Reshaping a nanobody against a DUF1878 family protein

The starting design is a nanobody that sits against the helices of a DUF1878 family protein from Bacillaceae, mainly through its CDR2 loop.

Target: MEKRMAKLEYHRSLLLQMVDESKNPFYSLVIAADLAKEEVEEVLSLCEELNKEYEKQKAEGLTIFTPLLLHFAGMLHPRLPLEKTIDALLKQRLFVPLMQEFKKLIETIPSS

Starting nanobody: QVQLVESGGGVVQPGRSLRLSCAASGFTISDRTMGWYRQAPGKQRELVARIGNIIDKTNYADSVKGRFTISRDNSKNTMYLQMNSLKPEDTAVYYCAAIELSRSGGLITHWGQGTQVTVSS

In silico complex, binder last:
């Protein structure tokens, strides 16, 4: 148990009070979900791989991308809420065309 | 109706191998992200391996990397977990799972009933 860790956690809490979450909503979500660096890298790698597949499918003339959303939802880190993560990535301008497509697809899922 | 049935569990000595099967009905396994989870007595259920429905992306818990391999055979609508170099700490009930999007945009996990794996000398 180190006093250095306690001081760092206190300073971290002060810095969080100073941050405008609307400017970096994905990083804010990462912090709130307590993700390690390696877990964040895995999330971003998932997005990069799906973005590449999305561009490929668009170039091939596909217009239905529900399977990409299902893959993203199933492989996303379990502590990250699906819709909030999509919104946060959009607002932070990460993978924008892909996340716009995902947001559209979620809004069209039949409720009954 | 979605149904998942695990098989292939048993009692084995450390260092040996087992292959688990998860037969699916009521949906096509290539349409879903699928996974294996395990739960030891008194512990929470933990992810062992996942396989995505698009890029065949796989994801493994650190404790099983290099020893376990998830796969699926779409013609049999069956997912597998090959477990090599088994250790006593791998002892658990193993569950297969399928991920579905709910109508509200959340996640629904469909679980099988589980199959026991016991690694003991």
């Amino acid at each position: 148990m180190e006093k250095r860790m306690a001081k760092l956690e206190y300073h971290r809490s002060l810095l969080l009070q100073m941050v405008d979450e609307s400017k970096n909503p994905f990083y804010s979500l990462v912090i709130a979900a307590d993700l390690a660096k390696e877990e964040v890298e895995e999330v971003l790698s998932l997005c990069e791989e799906l973005n590449k597949e999305y561009e490929k499918q668009k170039a091939e003339g596909l217009t239905i991308f529900t399977p990409l959303l299902l893959h993203f939802a199933g492989m996303l880190h379990p502590r990250l809420p699906l819709e909030k993560t999509i919104d946060a990535l959009l607002k932070q301008r990460l993978f924008v065309p892909l996340m716009q497509e995902f947001k559209k697809l979620i809004e069209t899922i039949p409720s009954s | 109706q979605v149904q998942l049935v695990e098989s292939g569990g048993g009692v084995v000595q450390p260092g040996r191998s087992l292959r688990l099967s998860c037969a699916a009905s009521g949906f096509t396994i290539s349409d879903r992200t699928m996974g294996w989870y395990r739960q030891a007595p008194g512990k929470q259920r933990e992810l062992v391996a996942r396989i995505g429905n698009i890029i065949d992306k796989t994801n493994y818990a650190d404790s099983v990397k290099g020893r376990f391999t998830i796969s699926r055979d779409n013609s049999k609508n069956t997912m597998y977990l090959q477990m090599n170099s088994l250790k006593p700490e791998d002892t658990a009930v193993y569950y297969c799972a399928a991920i579905e999007l709910s109508r509200s945009g959340g996640l629904i996990t469909h679980w099988g009933q589980g199959t026991q794996v016991t690694v003991s000398s």

All structures and outcomes here come from computation, with nothing measured by experiment. Numbering is sequential along each chain, not by an antibody scheme.

In CDR2, Arg50 hydrogen-bonds to the target's backbone, Asn53, Ile54 and Ile55 gather around target His71, and Lys57 forms a salt bridge with target Glu49. Thr33 of CDR1 rests on target Gly74 and Met75, while CDR3 reaches toward the target's C-terminus. Each candidate makes its swaps in the parent, the best design so far.

What happens with aspartate in place of Asn53, serine in place of Asn59 and threonine in place of Ile99? Asn53 hydrogen-bonds to the backbone of target Pro67 and His71, Asn59 grazes target Glu42 and Met75, and Ile99 lies against target Gly74.

Result: The candidate is a poorer predicted binder, with no reliable placement. Aspartate cannot donate hydrogen bonds to backbone carbonyls as asparagine can, a plausible cause, though the other swaps may contribute.

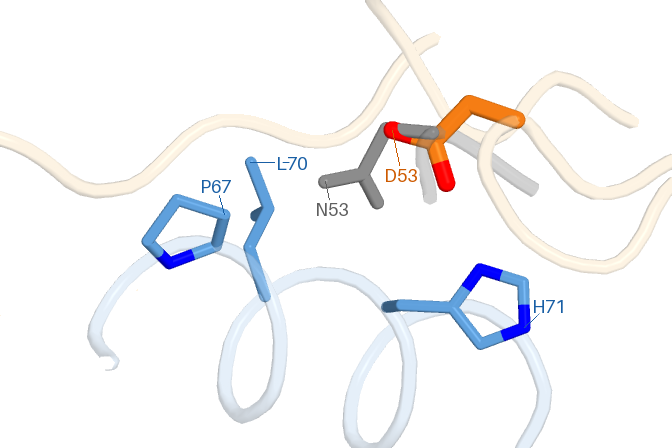
Aspartate (new, orange) in place of Asn53 (old, gray), beside target Pro67, Leu70 and His71 (blue). Throughout, dashed lines are the polar contacts of just the one model drawn; only those that persist from model to model count as bonds in the text.

How does histidine fare in place of Ile54? The isoleucine nestles among target Glu53, Pro67, Leu68 and His71.

Result: This is a poorer predicted binder, and its position is uncertain. A polar ring probably suits this partly greasy niche less than an aliphatic side chain does.

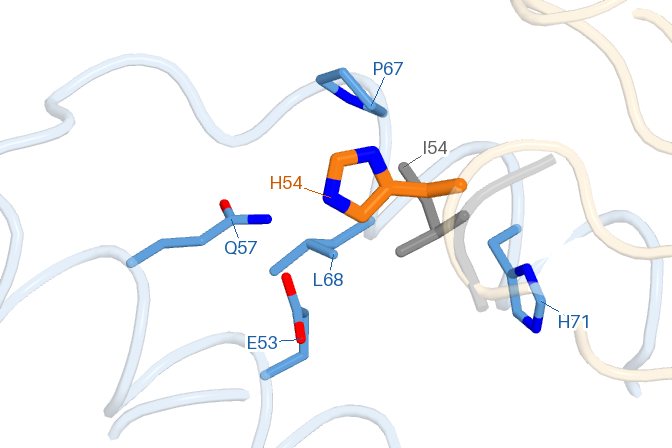
Histidine in place of Ile54, near target Glu53, Pro67, Leu68 and His71.

What about serine in place of Arg50 with alanine in place of Lys57? Arg50 bonds to the backbone of target Gly74, Met75 and Leu76, and Lys57 pairs with target Glu49.

Result: The swaps give a poorer predicted binder that cannot be placed with confidence. The short side chains presumably fail to reach those partners.

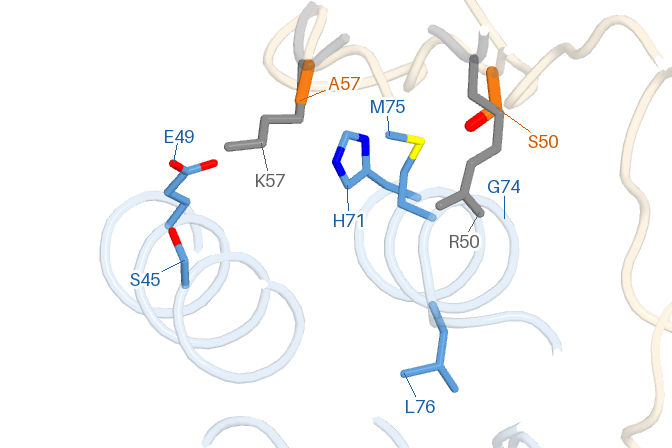
Serine in place of Arg50 and alanine in place of Lys57, with target Glu49, Gly74, Met75 and Leu76.

What follows from valine in place of Ile51, methionine in place of Gly52 and alanine in place of Gly105? The originals only brush the target, Ile51 at Met75, Gly52 at His71 and Met75, and Gly105 at Leu82 and Ile106.

Result: The parent stays, as this is a poorer predicted binder with no dependable pose. Position 52 may lack room for methionine, but that swap is not isolated.

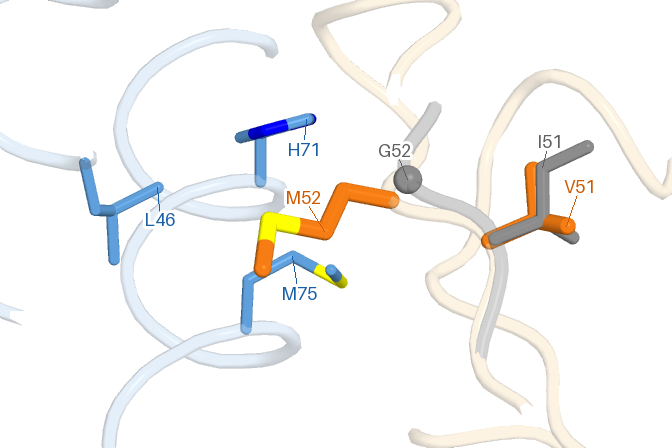
Methionine in place of Gly52 and valine in place of Ile51, laid onto the parent's pose near target Leu46, His71 and Met75.

What comes of glycine in place of Ser104 and threonine in place of Leu107? In CDR3, Ser104 skims target Glu83 and Leu107 leans on target Ala73.

Result: The candidate is a far better predicted binder and becomes the parent. Gly104 only grazes target Leu82 and Thr107 has no lasting contact. Elsewhere, Arg103 gains a hydrogen bond to the backbone of target Ile106, and Asn53 meets target Leu70 as binder Leu101 leaves it. The benefit may be indirect, with CDR3 settling differently.

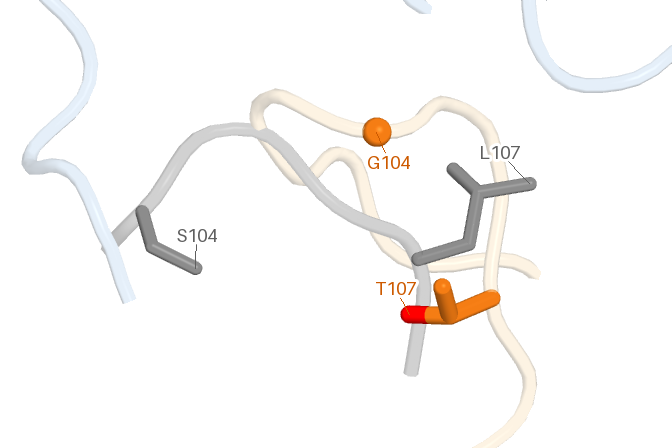
Glycine in place of Ser104 and threonine in place of Leu107, with the old binder laid onto the new pose and no target residue close enough to draw.

What does valine do in place of Ile54? In this parent, the isoleucine touches target Leu50, Glu53, Pro67, Leu68 and His71.

Result: Predicted binding is about the same, and the parent keeps isoleucine. Valine retains all those neighbors but Leu50, along with the backbone hydrogen bond to target His71, so a smaller branched hydrophobe appears sufficient.

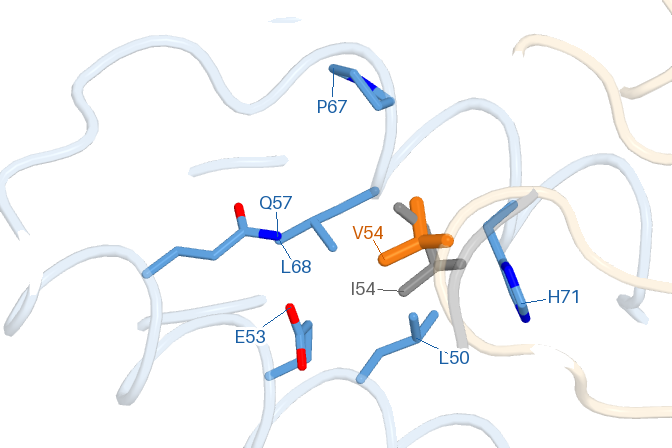
Valine in place of Ile54, among target Leu50, Glu53, Pro67, Leu68 and His71.

And phenylalanine in place of Ile51 with threonine in place of Ile54? Ile51 has only a glancing contact with target Met75, while Ile54 fills the niche by target Pro67 and Leu68.

Result: Together they make a far poorer predicted binder. Phe51 remains peripheral, Thr54 loses target Leu50, Glu53 and Pro67, and binder Arg50 and Arg103 lose their bonds to target Leu76 and Ile106, respectively. Threonine is shaped like valine, so its hydroxyl is suspect, although the phenylalanine could also distort the loop.

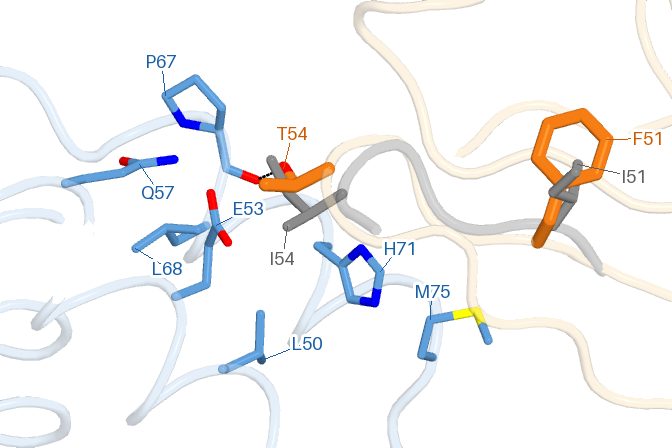
Threonine in place of Ile54 and phenylalanine in place of Ile51, with target Pro67, Leu68, His71 and Met75.

What is the effect of glycine in place of both Thr33 and Thr58, plus phenylalanine in place of Arg103? Thr33 covers target Gly74 and Met75, Thr58 skims that methionine, and Arg103 bonds to target Ile106 while touching Ile109.

Result: This candidate is a poorer predicted binder. Phe103 finds target Leu69, Leu70, Leu82 and Ile109, but neither glycine holds a contact and the nanobody shifts. Lys57 loses its salt bridge, and Arg50 its bond to target Leu76. The new hydrophobic contacts apparently cannot repay the wider disturbance.

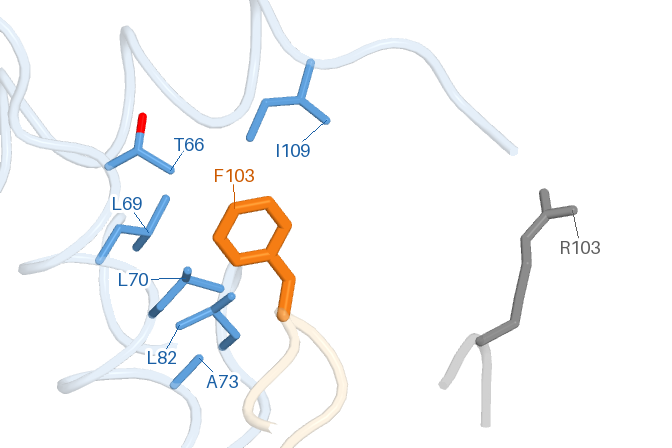
Phenylalanine in place of Arg103, with the old binder laid onto the new pose, near target Leu69, Leu70, Leu82 and Ile109.

How about phenylalanine in place of Ile99 and lysine in place of Arg103? Ile99 meets target Gly74, and Arg103 engages target Ile106 and Ile109.

Result: The pair yields a poorer predicted binder. Phe99 still meets Gly74, while Lys103 gives up the backbone bond and moves to target Pro110, Ser111 and Ser112. Either the added bulk or that move could be responsible.

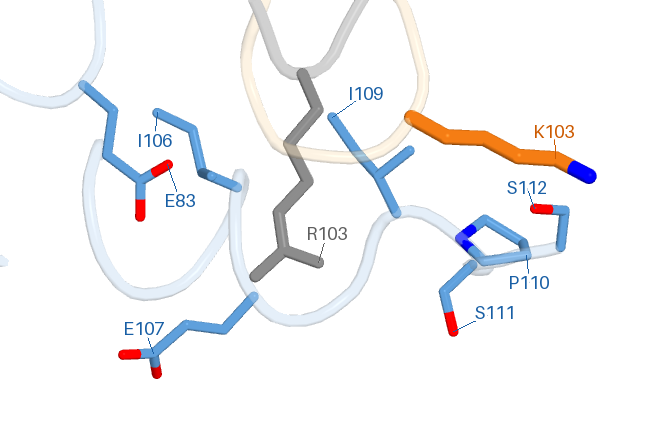
Lysine in place of Arg103, near target Ile106, Ile109, Pro110, Ser111 and Ser112.

What changes with arginine in place of Gly52 and leucine in place of Ile55? Gly52 is in faint contact with target His71 and Met75, and Ile55 rests on target Glu49.

Result: It is a far poorer predicted binder, lacking any trustworthy placement. As with methionine, crowding at position 52 is a reasonable guess, though leucine may share the blame.

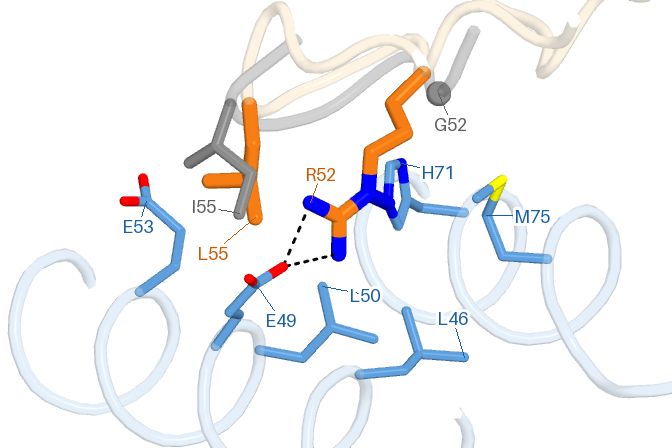
Arginine in place of Gly52 and leucine in place of Ile55, with target Glu49, Leu50, His71 and Met75.

What does valine in place of Thr33 bring? The threonine sits over target Gly74 and Met75.

Result: A better predicted binder emerges and takes over as parent. Val33 keeps both contacts, and Leu101 regains target Leu70. Trading a hydroxyl for a methyl preserves the shape and probably suits this nonpolar patch better.

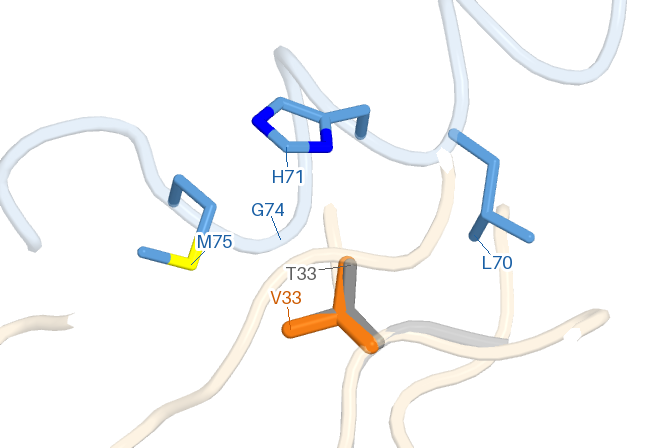
Valine in place of Thr33, beside target Leu70, His71, Gly74 and Met75.

What happens with lysine in place of Arg32, valine in place of Ile54 and glycine in place of Glu100? Arg32 and Glu100 lie at the fringe of target Leu70, and Ile54 contacts target Glu53, Pro67, Leu68 and His71.

Result: The candidate is a better predicted binder, and all three swaps carry forward. Val54 keeps the same neighbors, Lys32 and Gly100 stay marginal, Val33 gains target Leu70, and Ile99 leaves target Gly74. Valine alone at 54 was neutral earlier, which hints at the other swaps, but the contacts offer no clear explanation.

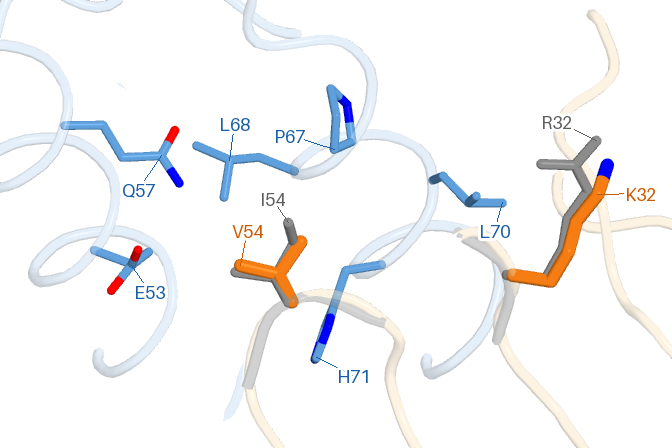
Valine in place of Ile54 and lysine in place of Arg32, with target Pro67, Leu68, Leu70 and His71.

How do phenylalanine in place of Val54, tyrosine in place of Lys57 and threonine in place of Arg103 combine? Val54 occupies its niche, Lys57 engages target Ser45, Leu46 and Glu49, and Arg103 now bonds to the backbone of target Ile109.

Result: They produce a poorer predicted binder. Tyr57 bonds to the backbone of target Glu42 but forms no salt bridge, and Thr103 touches Ile109 without bonding. Phe54 loses target Pro67, while Ile55 parts from target Glu49 and Leu50, suggesting that the rings displace CDR2.

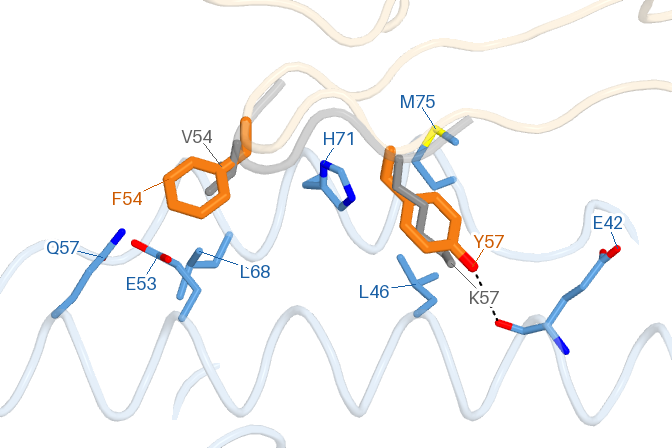
Tyrosine in place of Lys57 and phenylalanine in place of Val54, with target Glu42, Leu46, Leu68 and His71.

What about isoleucine in place of Lys57? The lysine hydrogen-bonds to target Ser45, lies along Leu46 and pairs its charge with Glu49.

Result: The candidate is a comparable predicted binder, so the parent stands. Ile57 contacts target Leu46, Glu49 and His71, while the backbone of Asn53 loses its bond to that histidine. Nonpolar contact seems able to make up for the salt bridge.

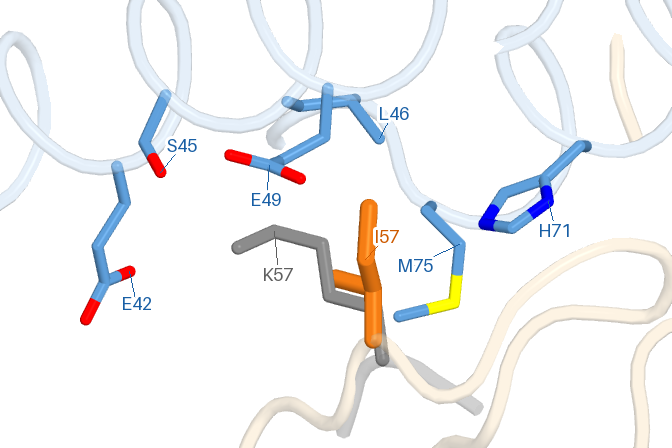
Isoleucine in place of Lys57, near target Ser45, Leu46, Glu49 and His71.

How does lysine in place of Arg103 behave alone? The arginine rests on target Ile109 and bonds to its backbone.

Result: Predicted binding is essentially unchanged, and arginine stays. Lysine keeps the contact without the hydrogen bond, so that bond probably adds little. This also points toward Phe99 in the earlier pairing, although the parent differed.

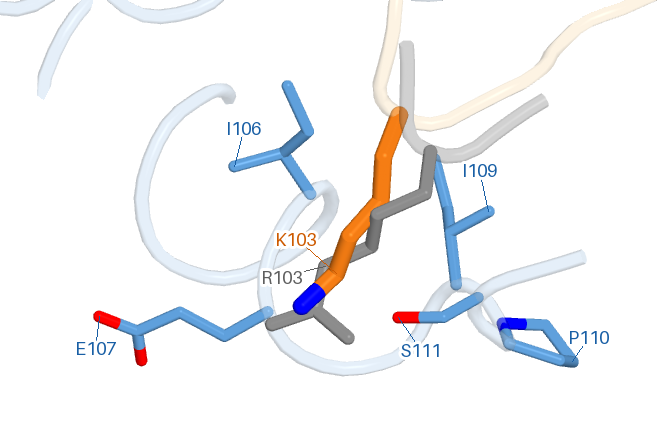
Lysine in place of Arg103, beside target Ile106, Glu107, Ile109 and Pro110.

What comes of asparagine in place of Val54? The valine touches target Glu53, Pro67, Leu68 and His71, and its backbone bonds to the histidine.

Result: This single swap makes a far poorer predicted binder. Asn54 merely grazes Pro67 and His71, and binder Asn53, Ile55 and Lys57 all lose interactions, despite gains in CDR3. A polar amide likely cannot settle in the niche, loosening the loop around it.

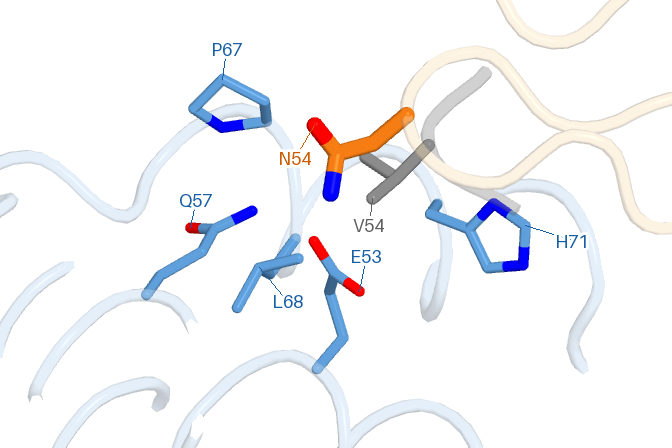
Asparagine in place of Val54, near target Glu53, Pro67, Leu68 and His71.

What follows from phenylalanine in place of Arg50 and leucine in place of Gly105? Arg50 bonds to the backbone of target Gly74, Met75 and Leu76, and Gly105 brushes target Ala73 and Leu82.

Result: The candidate is a far poorer predicted binder, with no reliable pose. Phenylalanine cannot supply arginine's hydrogen bonds, a likely cause, though leucine may also strain CDR3.

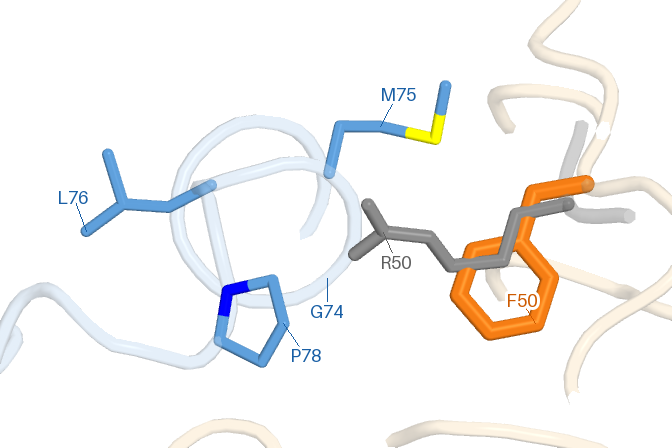
Phenylalanine in place of Arg50, with target Gly74, Met75, Leu76 and Pro78.

The best design overall carries Lys32, Val33, Val54, Gly100, Gly104 and Thr107. It is a far better predicted binder than the start, and its interface is modelled with confidence.

Final nanobody: QVQLVESGGGVVQPGRSLRLSCAASGFTISDKVMGWYRQAPGKQRELVARIGNVIDKTNYADSVKGRFTISRDNSKNTMYLQMNSLKPEDTAVYYCAAIGLSRGGGTITHWGQGTQVTVSS

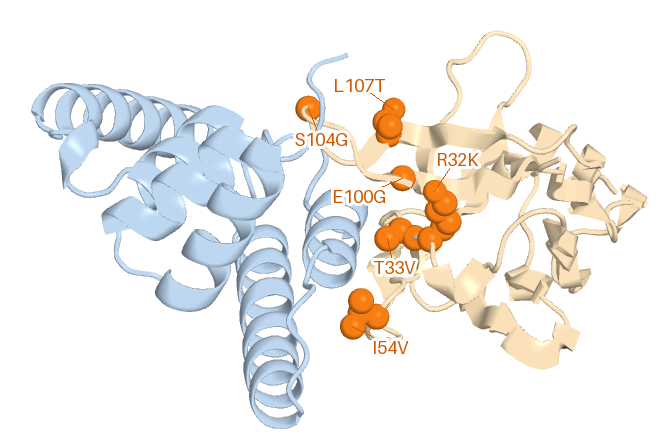
The final complex, with the target pale blue, the binder pale orange and side chains that differ from the start as orange spheres.

Against this target, the predictions favor a CDR2 fitted closely around target His71. The clearest preference is at binder position 54, for valine or isoleucine, while candidates with polar or aromatic residues there all fare worse. The predictions also favor keeping Arg50 and Asn53 as hydrogen-bond donors to the target's backbone, and avoiding bulk at Gly52 and Gly105, though that evidence comes from combined swaps.

Around this core, they favor valine at binder position 33, over target Leu70, Gly74 and Met75. Binder Ile55 and Leu101 add hydrophobic contact, position 57 accepts lysine or isoleucine, and position 103 accepts arginine or lysine. At the margins, Gly104 with Thr107 is favored as a pair, and Lys32 with Gly100 in the company of Val54, perhaps because they help the loops settle against the target.